# Recognition of a DUF7508 domain-containing protein by an antibody Fv

The target was a DUF7508 domain-containing protein from unclassified Halobacteriales.

Target sequence: MPLSKRWRDLDRDAVGATPNRYGVVEFGTDGEVESIEVGVVRDTVKDAVAYGDHGQVRWQAAQNRDHAERLAADHRDRH

Starting antibody: VH: EVQLQQSGPVLVKPGASVKISCKASGYTFTKHSMHWVRQSNGKSLEWIGRISTGSGRRSYKHNFKDKASLTVDKSSSTAYMELHSLTSEDSAVYYCARKPFDYWGQGTTLTVSS VL: QAVVTQESALTTSPGETVTLTCRSSTGALTDIHIVNWVQEKPDHLFTGLIAGTTLRLPGVPARFSGSLIGDKAALTITGAQTEDEAIYFCALLEGSAWVFGGGTKLTVL

Predicted starting complex, target first:
């Protein structure tokens, strides 16, 4: 299942809004998911702003890394 | 290996448009956004805008959004910048640079003369 | 909007450590900011050195490092060499737009 959060433009302001917590991060363009990553949300979004080519981002914080991995696995297979 | 080759120098009159090309080689073109930057004789660099080479999504510095139009041709691994309504203040060296500014083109000198 | 400020010129000697700084008029630079460093050598030869404030790009000599020092971003050259004589620009990401500093001319004598 895609995250239910609103998409943000992938820019410096998006980095400022990130929590410093493990979570699932979805990257996309025009509302369509292009990739799903697990990690510390701030670090993951910073790396994508610095090096990636996606237009939009959204995320969901998780309780811990294992929870984030389970959420991401559920999301990856059907996009 | 990574190379960004820009089109040659351009001399035009005020009011003209020009299209500068930037041909990439040595890497997967769609994996790196292309940025455009100009350098005036005062040595300052101005960021003009960028284009996602995969999606075609563009963003521009506000003062360039009516001056510049960025496009890509994925089949030739070439990025283009069209500059409109040129004035003498647009005379500069224009560069393409791939994200994250690691490799740059050799520059295209634009001269706008009356 | 933001003005990005760098030292206009610095002089060092071979073997010395020199630090160039990059400051934003809008406030302190912190871990949420993205600062890149670029070198310009004669005849408009540009190359990237640092991305994401701290990441040395592939092929860049190990003497170059990026960091945050106080409220600024910094480029440190540990053991400067004569070929490091160049102009160094920082670029700060503001929203979706990049803002370049005015550049620091480094002289190595």
């Amino acid at each position: 299942m895609p995250l239910s959060k609103r998409w943000r433009d992938l820019d410096r302001d998006a980095v400022g809004a990130t929590p410093n917590r493990y979570g699932v991060v979805e990257f996309g363009t025009d509302g369509e998911v292009e990739s799903i990553e697990v990690g510390v949300v701030r670090d993951t979004v910073k790396d994508a702003v610095a090096y990636g080519d996606h237009g939009q981002v959204r995320w969901q914080a998780a309780q811990n890394r294992d929870h984030a991995e389970r959420l991401a696995a559920d999301h990856r297979d059907r996009h | 290996e990574v190379q960004l080759q820009q089109s040659g120098p351009v001399l035009v009159k005020p009011g003209a448009s020009v299209k500068i090309s930037c041909k990439a080689s040595g890497y997967t073109f769609t994996k790196h956004s292309m940025h455009w930057v100009r350098q005036s004789n005062g040595k300052s660099l101005e960021w003009i805008g960028r284009i996602s080479t995969g999606s075609g999504r563009r963003s521009y510095k506000h003062n360039f959004k009516d001056k510049a139009s960025l496009t890509v041709d994925k089949s030739s691994s070439t990025a283009y910048m069209e500059l409109h309504s040129l004035t003498s203040e647009d005379s500069a060296v224009y560069y393409c640079a791939r994200k994250p500014f690691d490799y740059w083109g050799q520059g295209t000198t634009l001269t706008v003369s009356s | 909007q933001a003005v990005v400020t760098q030292e206009s010129a610095l002089t060092t000697s071979p073997g010395e450590t020199v630090t160039l700084t990059c400051r934003s008029s809008t406030g302190a630079l912190t871990d949420i900011h993205i600062v890149n460093w670029v070198q310009e050598k004669p005849d408009h030869l540009f190359t990237g050195l640092i991305a994401g404030t701290t990441l040395r790009l592939p092929g860049v000599p190990a003497r170059f490092s990026g960091s945050l020092i106080g409220d600024k971003a910094a480029l440190t050259i540990t053991g400067a060499q004569t070929e490091d004589e160049a102009i160094y620009f920082c670029a700060l990401l503001e929203g979706s737009a990049w803002v370049f500093g005015g550049g620091t001319k480094l002289t190595v004598l």

All structures and binding effects described here were computed rather than measured. Numbering runs sequentially along each chain and follows no antibody scheme.

In the starting design, light-chain Ile32 and Ile34 lay against the target's helices. Light-chain Leu93 touched target Arg12, whose backbone hydrogen-bonded to that of light-chain Gly95. Heavy-chain Lys99 and Pro100 joined light-chain Ala51 and Leu55 around target Tyr51, while heavy-chain Ser33 and Ser52 hydrogen-bonded to Asp53 in a target loop.

Each design was compared with the parent sequence, the best found up to that point, and only improvements were carried forward.

## Heavy-chain Arg57 to Gln

The predicted consequence of Arg57 to Gln was preserved binding. Arginine had formed a salt bridge with target Asp30, which glutamine only grazed, suggesting that this charge pair was dispensable.

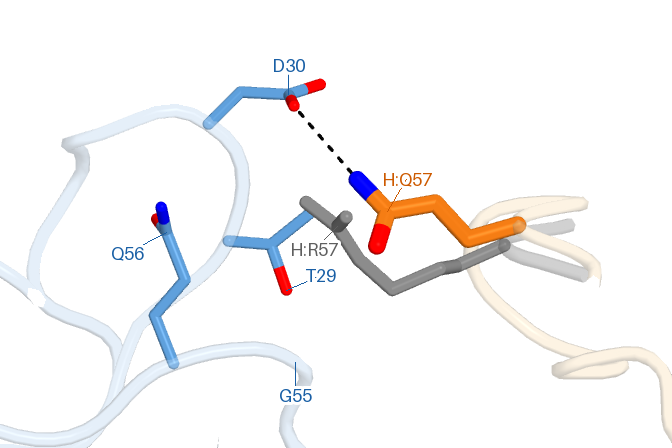
Heavy-chain Arg57 to Gln, with the old side chain gray, the new one orange, and target Thr29, Asp30 and Gly55 blue. Throughout, dashed lines are the polar contacts of just the one model drawn; the text goes by what most predictions agree on, which may be fewer bonds.

## Heavy-chain Ser33 to His, light-chain Gly52 to Tyr

This design was predicted to bind far more weakly than the parent sequence. The serine had hydrogen-bonded to target Asp53, and the glycine had skirted target Ala50. Larger side chains may have crowded the interface, but the complex could not be modelled reliably.

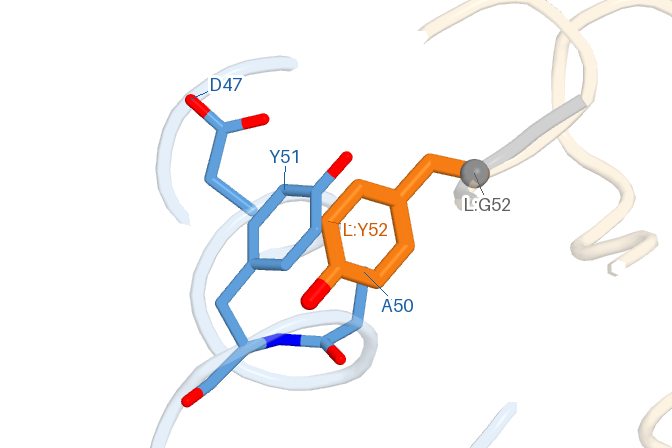
Light-chain Gly52 to Tyr, overlaid on the earlier pose beside target Asp47, Ala50 and Tyr51.

## Heavy-chain Gly54 to Arg and Gly56 to Asp

Under these substitutions, computed affinity moved upward, and both were kept. Where glycine had scarcely reached target Asp53, Arg54 formed salt bridges with target Glu34 and Asp53 and hydrogen-bonded to the latter's backbone. Position 56 made no lasting contact before or after. Charge complementarity probably explained the gain, although arginine was never tested alone.

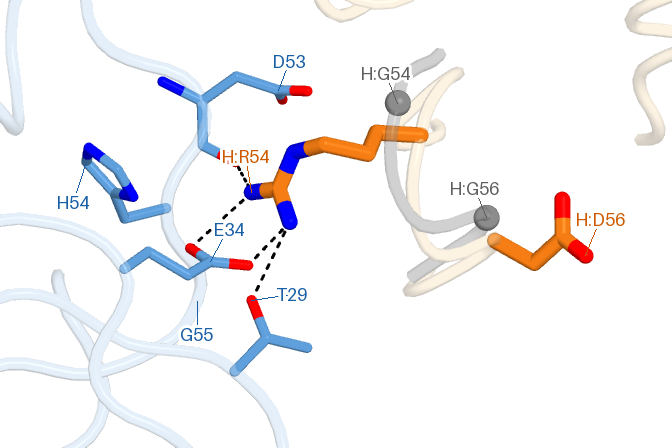
Heavy-chain Gly54 to Arg and Gly56 to Asp near target Glu34 and Asp53.

## Light-chain Ile34 to Leu and Leu55 to Val

Predicted binding deteriorated sharply. Ile34 had rested against target Lys46 and Val49, and Leu55 against target Tyr51. Both replacements were hydrophobic, so shape may have mattered, but no dependable structure emerged to show how.

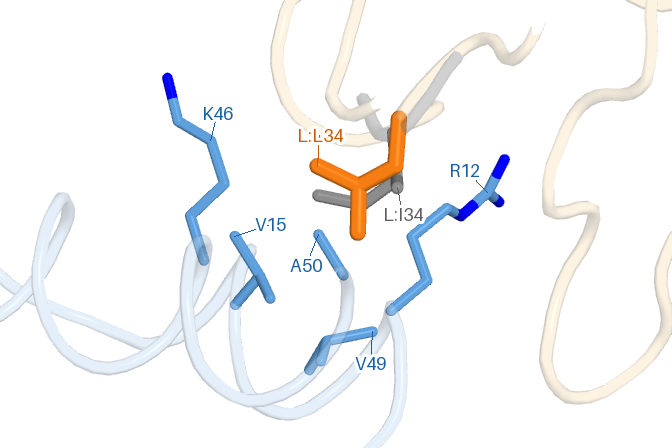
Light-chain Ile34 to Leu beside target Lys46, Val49 and Ala50.

## Light-chain Gly95 to Leu

Gly95 to Leu was predicted to be highly detrimental, leaving the antibody's placement uncertain. Glycine had shared a backbone hydrogen bond with target Arg12, a close approach that may require its small size or conformational freedom.

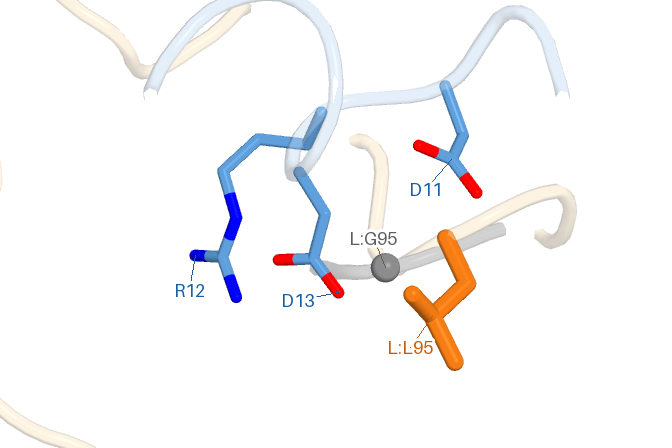
Light-chain Gly95 to Leu beside target Asp11, Arg12 and Asp13.

## Heavy-chain Ser52 to Lys

Ser52 to Lys made little difference to modelled binding. A hydrogen bond to target Asp53 gave way to one with the backbone of target His54, while heavy-chain Arg54 lost its bond to the target backbone. These changes may have roughly cancelled.

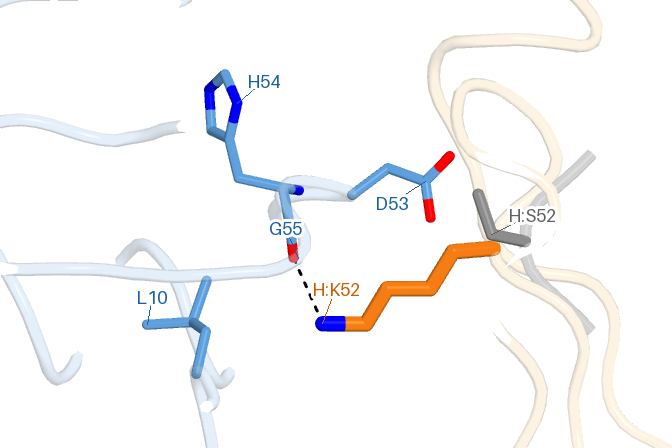
Heavy-chain Ser52 to Lys near target Asp53 and His54.

## Light-chain Leu55 to Met

Leu55 to Met resulted in essentially unchanged predicted binding. Methionine, similarly hydrophobic, took over leucine's contact with target Tyr51.

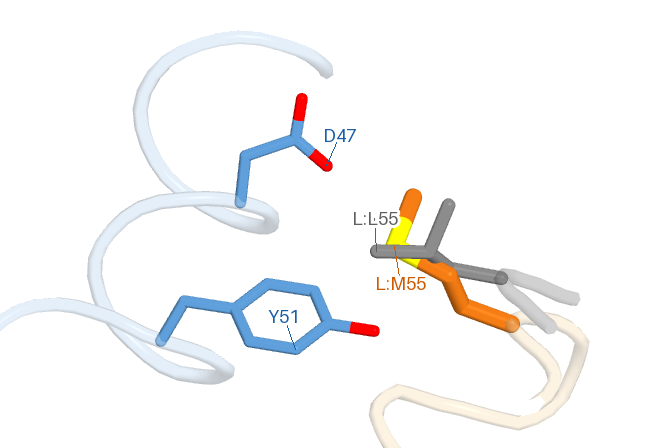
Light-chain Leu55 to Met beside target Asp47 and Tyr51.

## Heavy-chain Lys99 to His, light-chain Ile32 to Thr

This design was predicted to bind more strongly and became the parent sequence. Lysine had hydrogen-bonded to the target backbone at Val49 and Gly52; histidine did so at Val49 and Ala50, still touching target Tyr51. Threonine kept isoleucine's contacts with target Gly16 and Arg42, reached target Val15, and hydrogen-bonded to target Arg12.

Elsewhere, heavy-chain Arg50 and light-chain His33 gained contacts, while heavy-chain Ser33 lost its bond to target Asp53. Better polar pairing may have helped, but neither substitution was isolated.

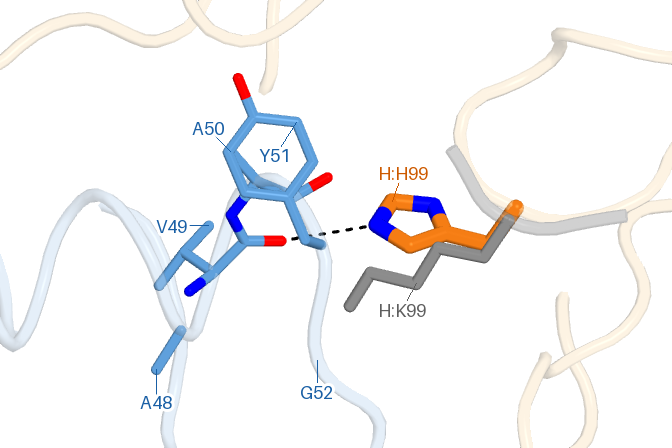
Heavy-chain Lys99 to His beside target Val49, Ala50, Tyr51 and Gly52.

## Light-chain Leu55 to Asn

Under Leu55 to Asn, expected affinity rose, and the substitution was retained. Leucine had leaned on target Tyr51, whereas asparagine only brushed it and target Asp47. Light-chain His33 also lost a hydrogen bond to target Arg12. These contacts did not explain the gain.

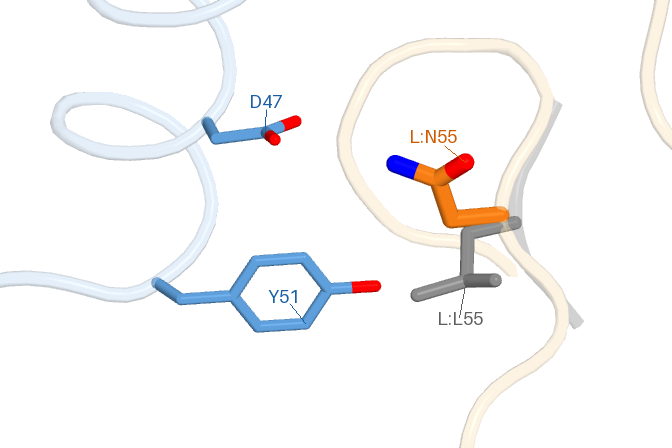
Light-chain Leu55 to Asn near target Asp47 and Tyr51.

## Heavy-chain Ser33 to Ala

Predicted binding held steady, and serine stayed. Either residue made only marginal contact with target Asp53. Heavy-chain Arg54 lost its salt bridge to that aspartate, and heavy-chain Arg50 its bond to the target backbone, at no evident cost.

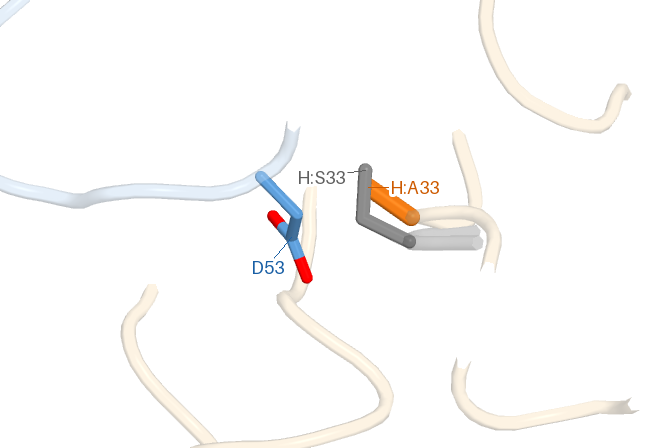
Heavy-chain Ser33 to Ala beside target Asp53.

## Heavy-chain Ser33 to Ala, light-chain Leu93 to Tyr and Trp98 to Tyr

Together, these substitutions were predicted to be beneficial, and all were carried forward. Tyr93 kept leucine's contact with target Arg12, extended to target Asp11 and Val49, and hydrogen-bonded to the backbone of target Leu10. Ala33 and Tyr98 stayed peripheral, and some hydrogen bonding was lost elsewhere. The ring and hydroxyl of Tyr93 offered a plausible explanation, though its share could not be separated.

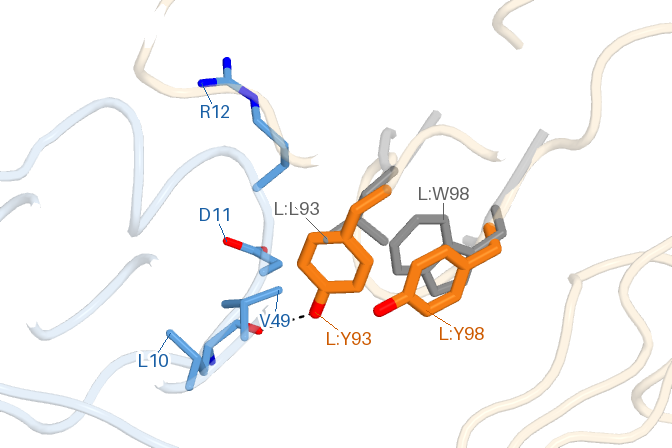
Light-chain Leu93 to Tyr and Trp98 to Tyr with target Leu10, Asp11, Arg12 and Val49.

## Heavy-chain Ala33 to Pro

Ala33 to Pro made computed binding scarcely different. Proline met target Asp53 more fully than alanine had, without evident benefit.

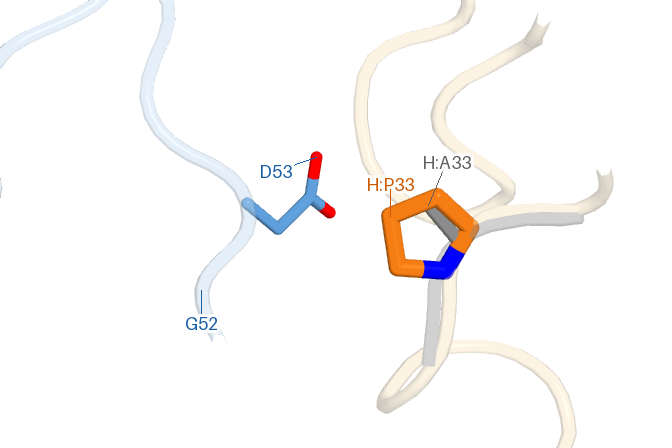
Heavy-chain Ala33 to Pro beside target Gly52 and Asp53.

## Light-chain Thr32 to Ala

The modelled consequence of Thr32 to Ala was preserved binding. Alanine gave up packing against target Val15, Gly16 and Arg42 but hydrogen-bonded to target Arg12 through its own backbone, suggesting that threonine's side chain was not essential.

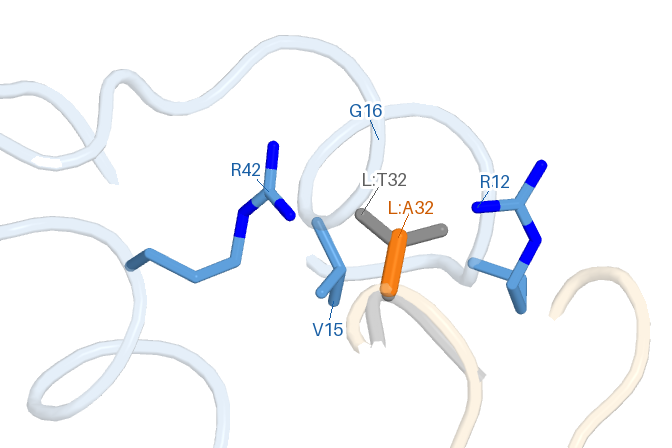
Light-chain Thr32 to Ala with target Arg12, Val15, Gly16 and Arg42.

## Heavy-chain Ser52 to Asp, light-chain Gly95 to Lys

This design was expected to bind far more weakly and could not be placed with confidence. Serine had hydrogen-bonded to target Asp53, which aspartate might repel. Lysine, like leucine earlier, may have disturbed the backbone bond that glycine made with target Arg12.

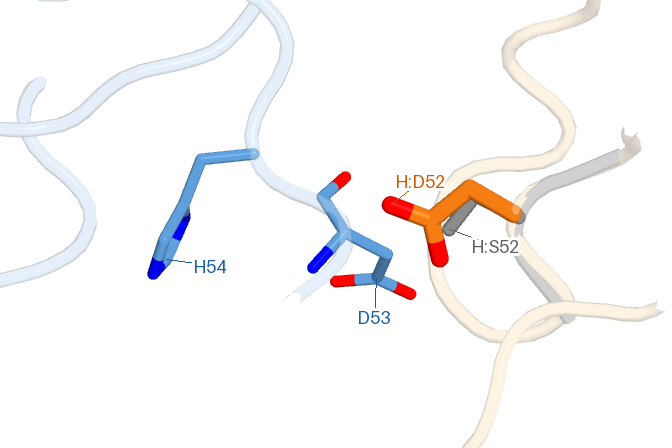
Heavy-chain Ser52 to Asp, overlaid on the earlier pose beside target Asp53 and His54.

## Light-chain Ala51 to Val and Tyr98 to Val

Under this pair, predicted affinity hardly moved. Val51, a framework residue, kept alanine's contact with target Tyr51 and added target Ala50, while position 98 lost its glancing contact with target Val49. Gains and losses elsewhere apparently balanced.

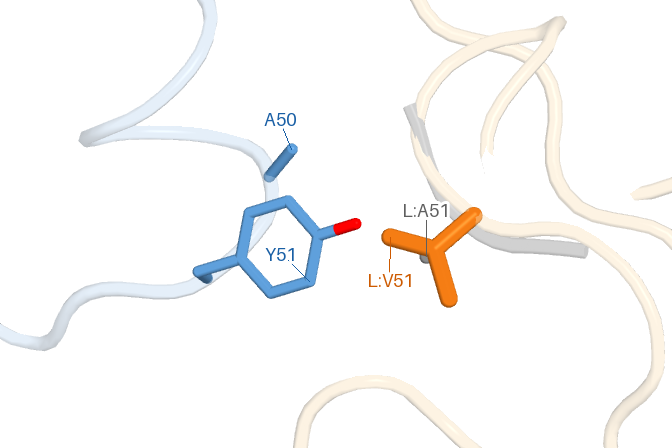
Light-chain Ala51 to Val beside target Ala50 and Tyr51.

## Heavy-chain Ala33 to Ser and Arg57 to Thr, light-chain Tyr93 to Trp

Computed binding deteriorated greatly, and no reliable complex emerged. Ala33 had been peripheral, while Arg57 had hydrogen-bonded to the target backbone at Asp53 and His54, and Tyr93 at Leu10. Tryptophan's bulk and lack of a hydroxyl may have hurt, as may the loss of arginine.

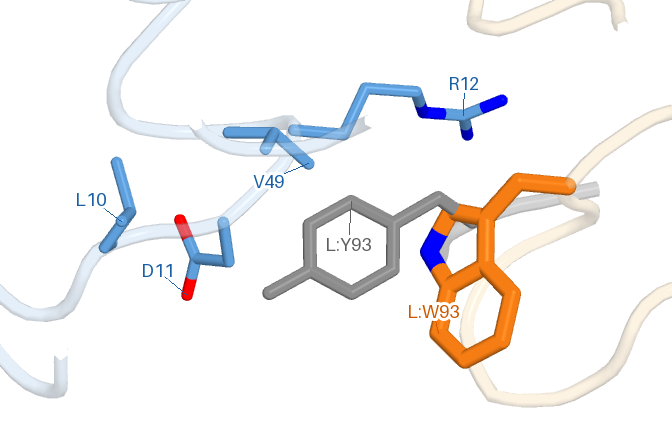
Light-chain Tyr93 to Trp with target Leu10, Asp11, Arg12 and Val49.

## Light-chain His33 to Trp and Asn55 to Ile

These substitutions were predicted to be detrimental. Tryptophan kept histidine's contact with target Arg12, but light-chain Tyr93 lost its own. In the parent sequence, Asn55 now hydrogen-bonded to target Tyr51, which isoleucine merely grazed. Either loss could have contributed.

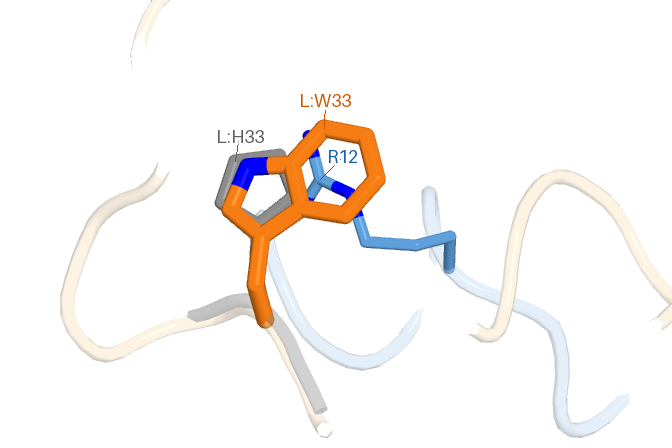
Light-chain His33 to Trp beside target Arg12.

## The final design and the target's preferences

The best design combined heavy-chain Ala33, Arg54, Asp56 and His99 with light-chain Thr32, Asn55, Tyr93 and Tyr98. Its predicted binding far exceeded that of the starting design, and its interface was modelled with confidence.

Final antibody: VH: EVQLQQSGPVLVKPGASVKISCKASGYTFTKHAMHWVRQSNGKSLEWIGRISTRSDRRSYKHNFKDKASLTVDKSSSTAYMELHSLTSEDSAVYYCARHPFDYWGQGTTLTVSS VL: QAVVTQESALTTSPGETVTLTCRSSTGALTDTHIVNWVQEKPDHLFTGLIAGTTNRLPGVPARFSGSLIGDKAALTITGAQTEDEAIYFCALYEGSAYVFGGGTKLTVL

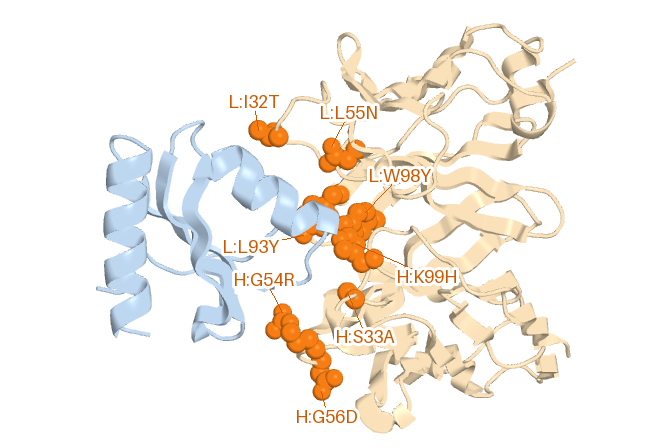
The final complex, with the target pale blue, the antibody pale orange and substituted side chains as orange spheres.

At the target's acidic Glu34 and Asp53, the predictions favored positive charge and hydrogen-bond donors, supplied by heavy-chain Arg54 and Ser52. Around target Val49 to Tyr51, they favored a donor to the backbone, heavy-chain His99, and a small polar residue, light-chain Asn55, alongside hydrophobic packing by light-chain Ile34 and heavy-chain Pro100. Near target Arg12, they favored the hydroxyl-bearing ring of light-chain Tyr93 and the absence of a side chain at light-chain Gly95. Among the gains, only that of light-chain Asn55 was isolated.

The predictions argued most clearly against enlarging light-chain Gly95. With less certainty, because the substitutions came in groups, they disfavored an acid at heavy-chain 52, large rings at heavy-chain 33 or light-chain 52, tryptophan at light-chain 33 or 93, leucine at light-chain 34, and β-branched side chains at light-chain 55.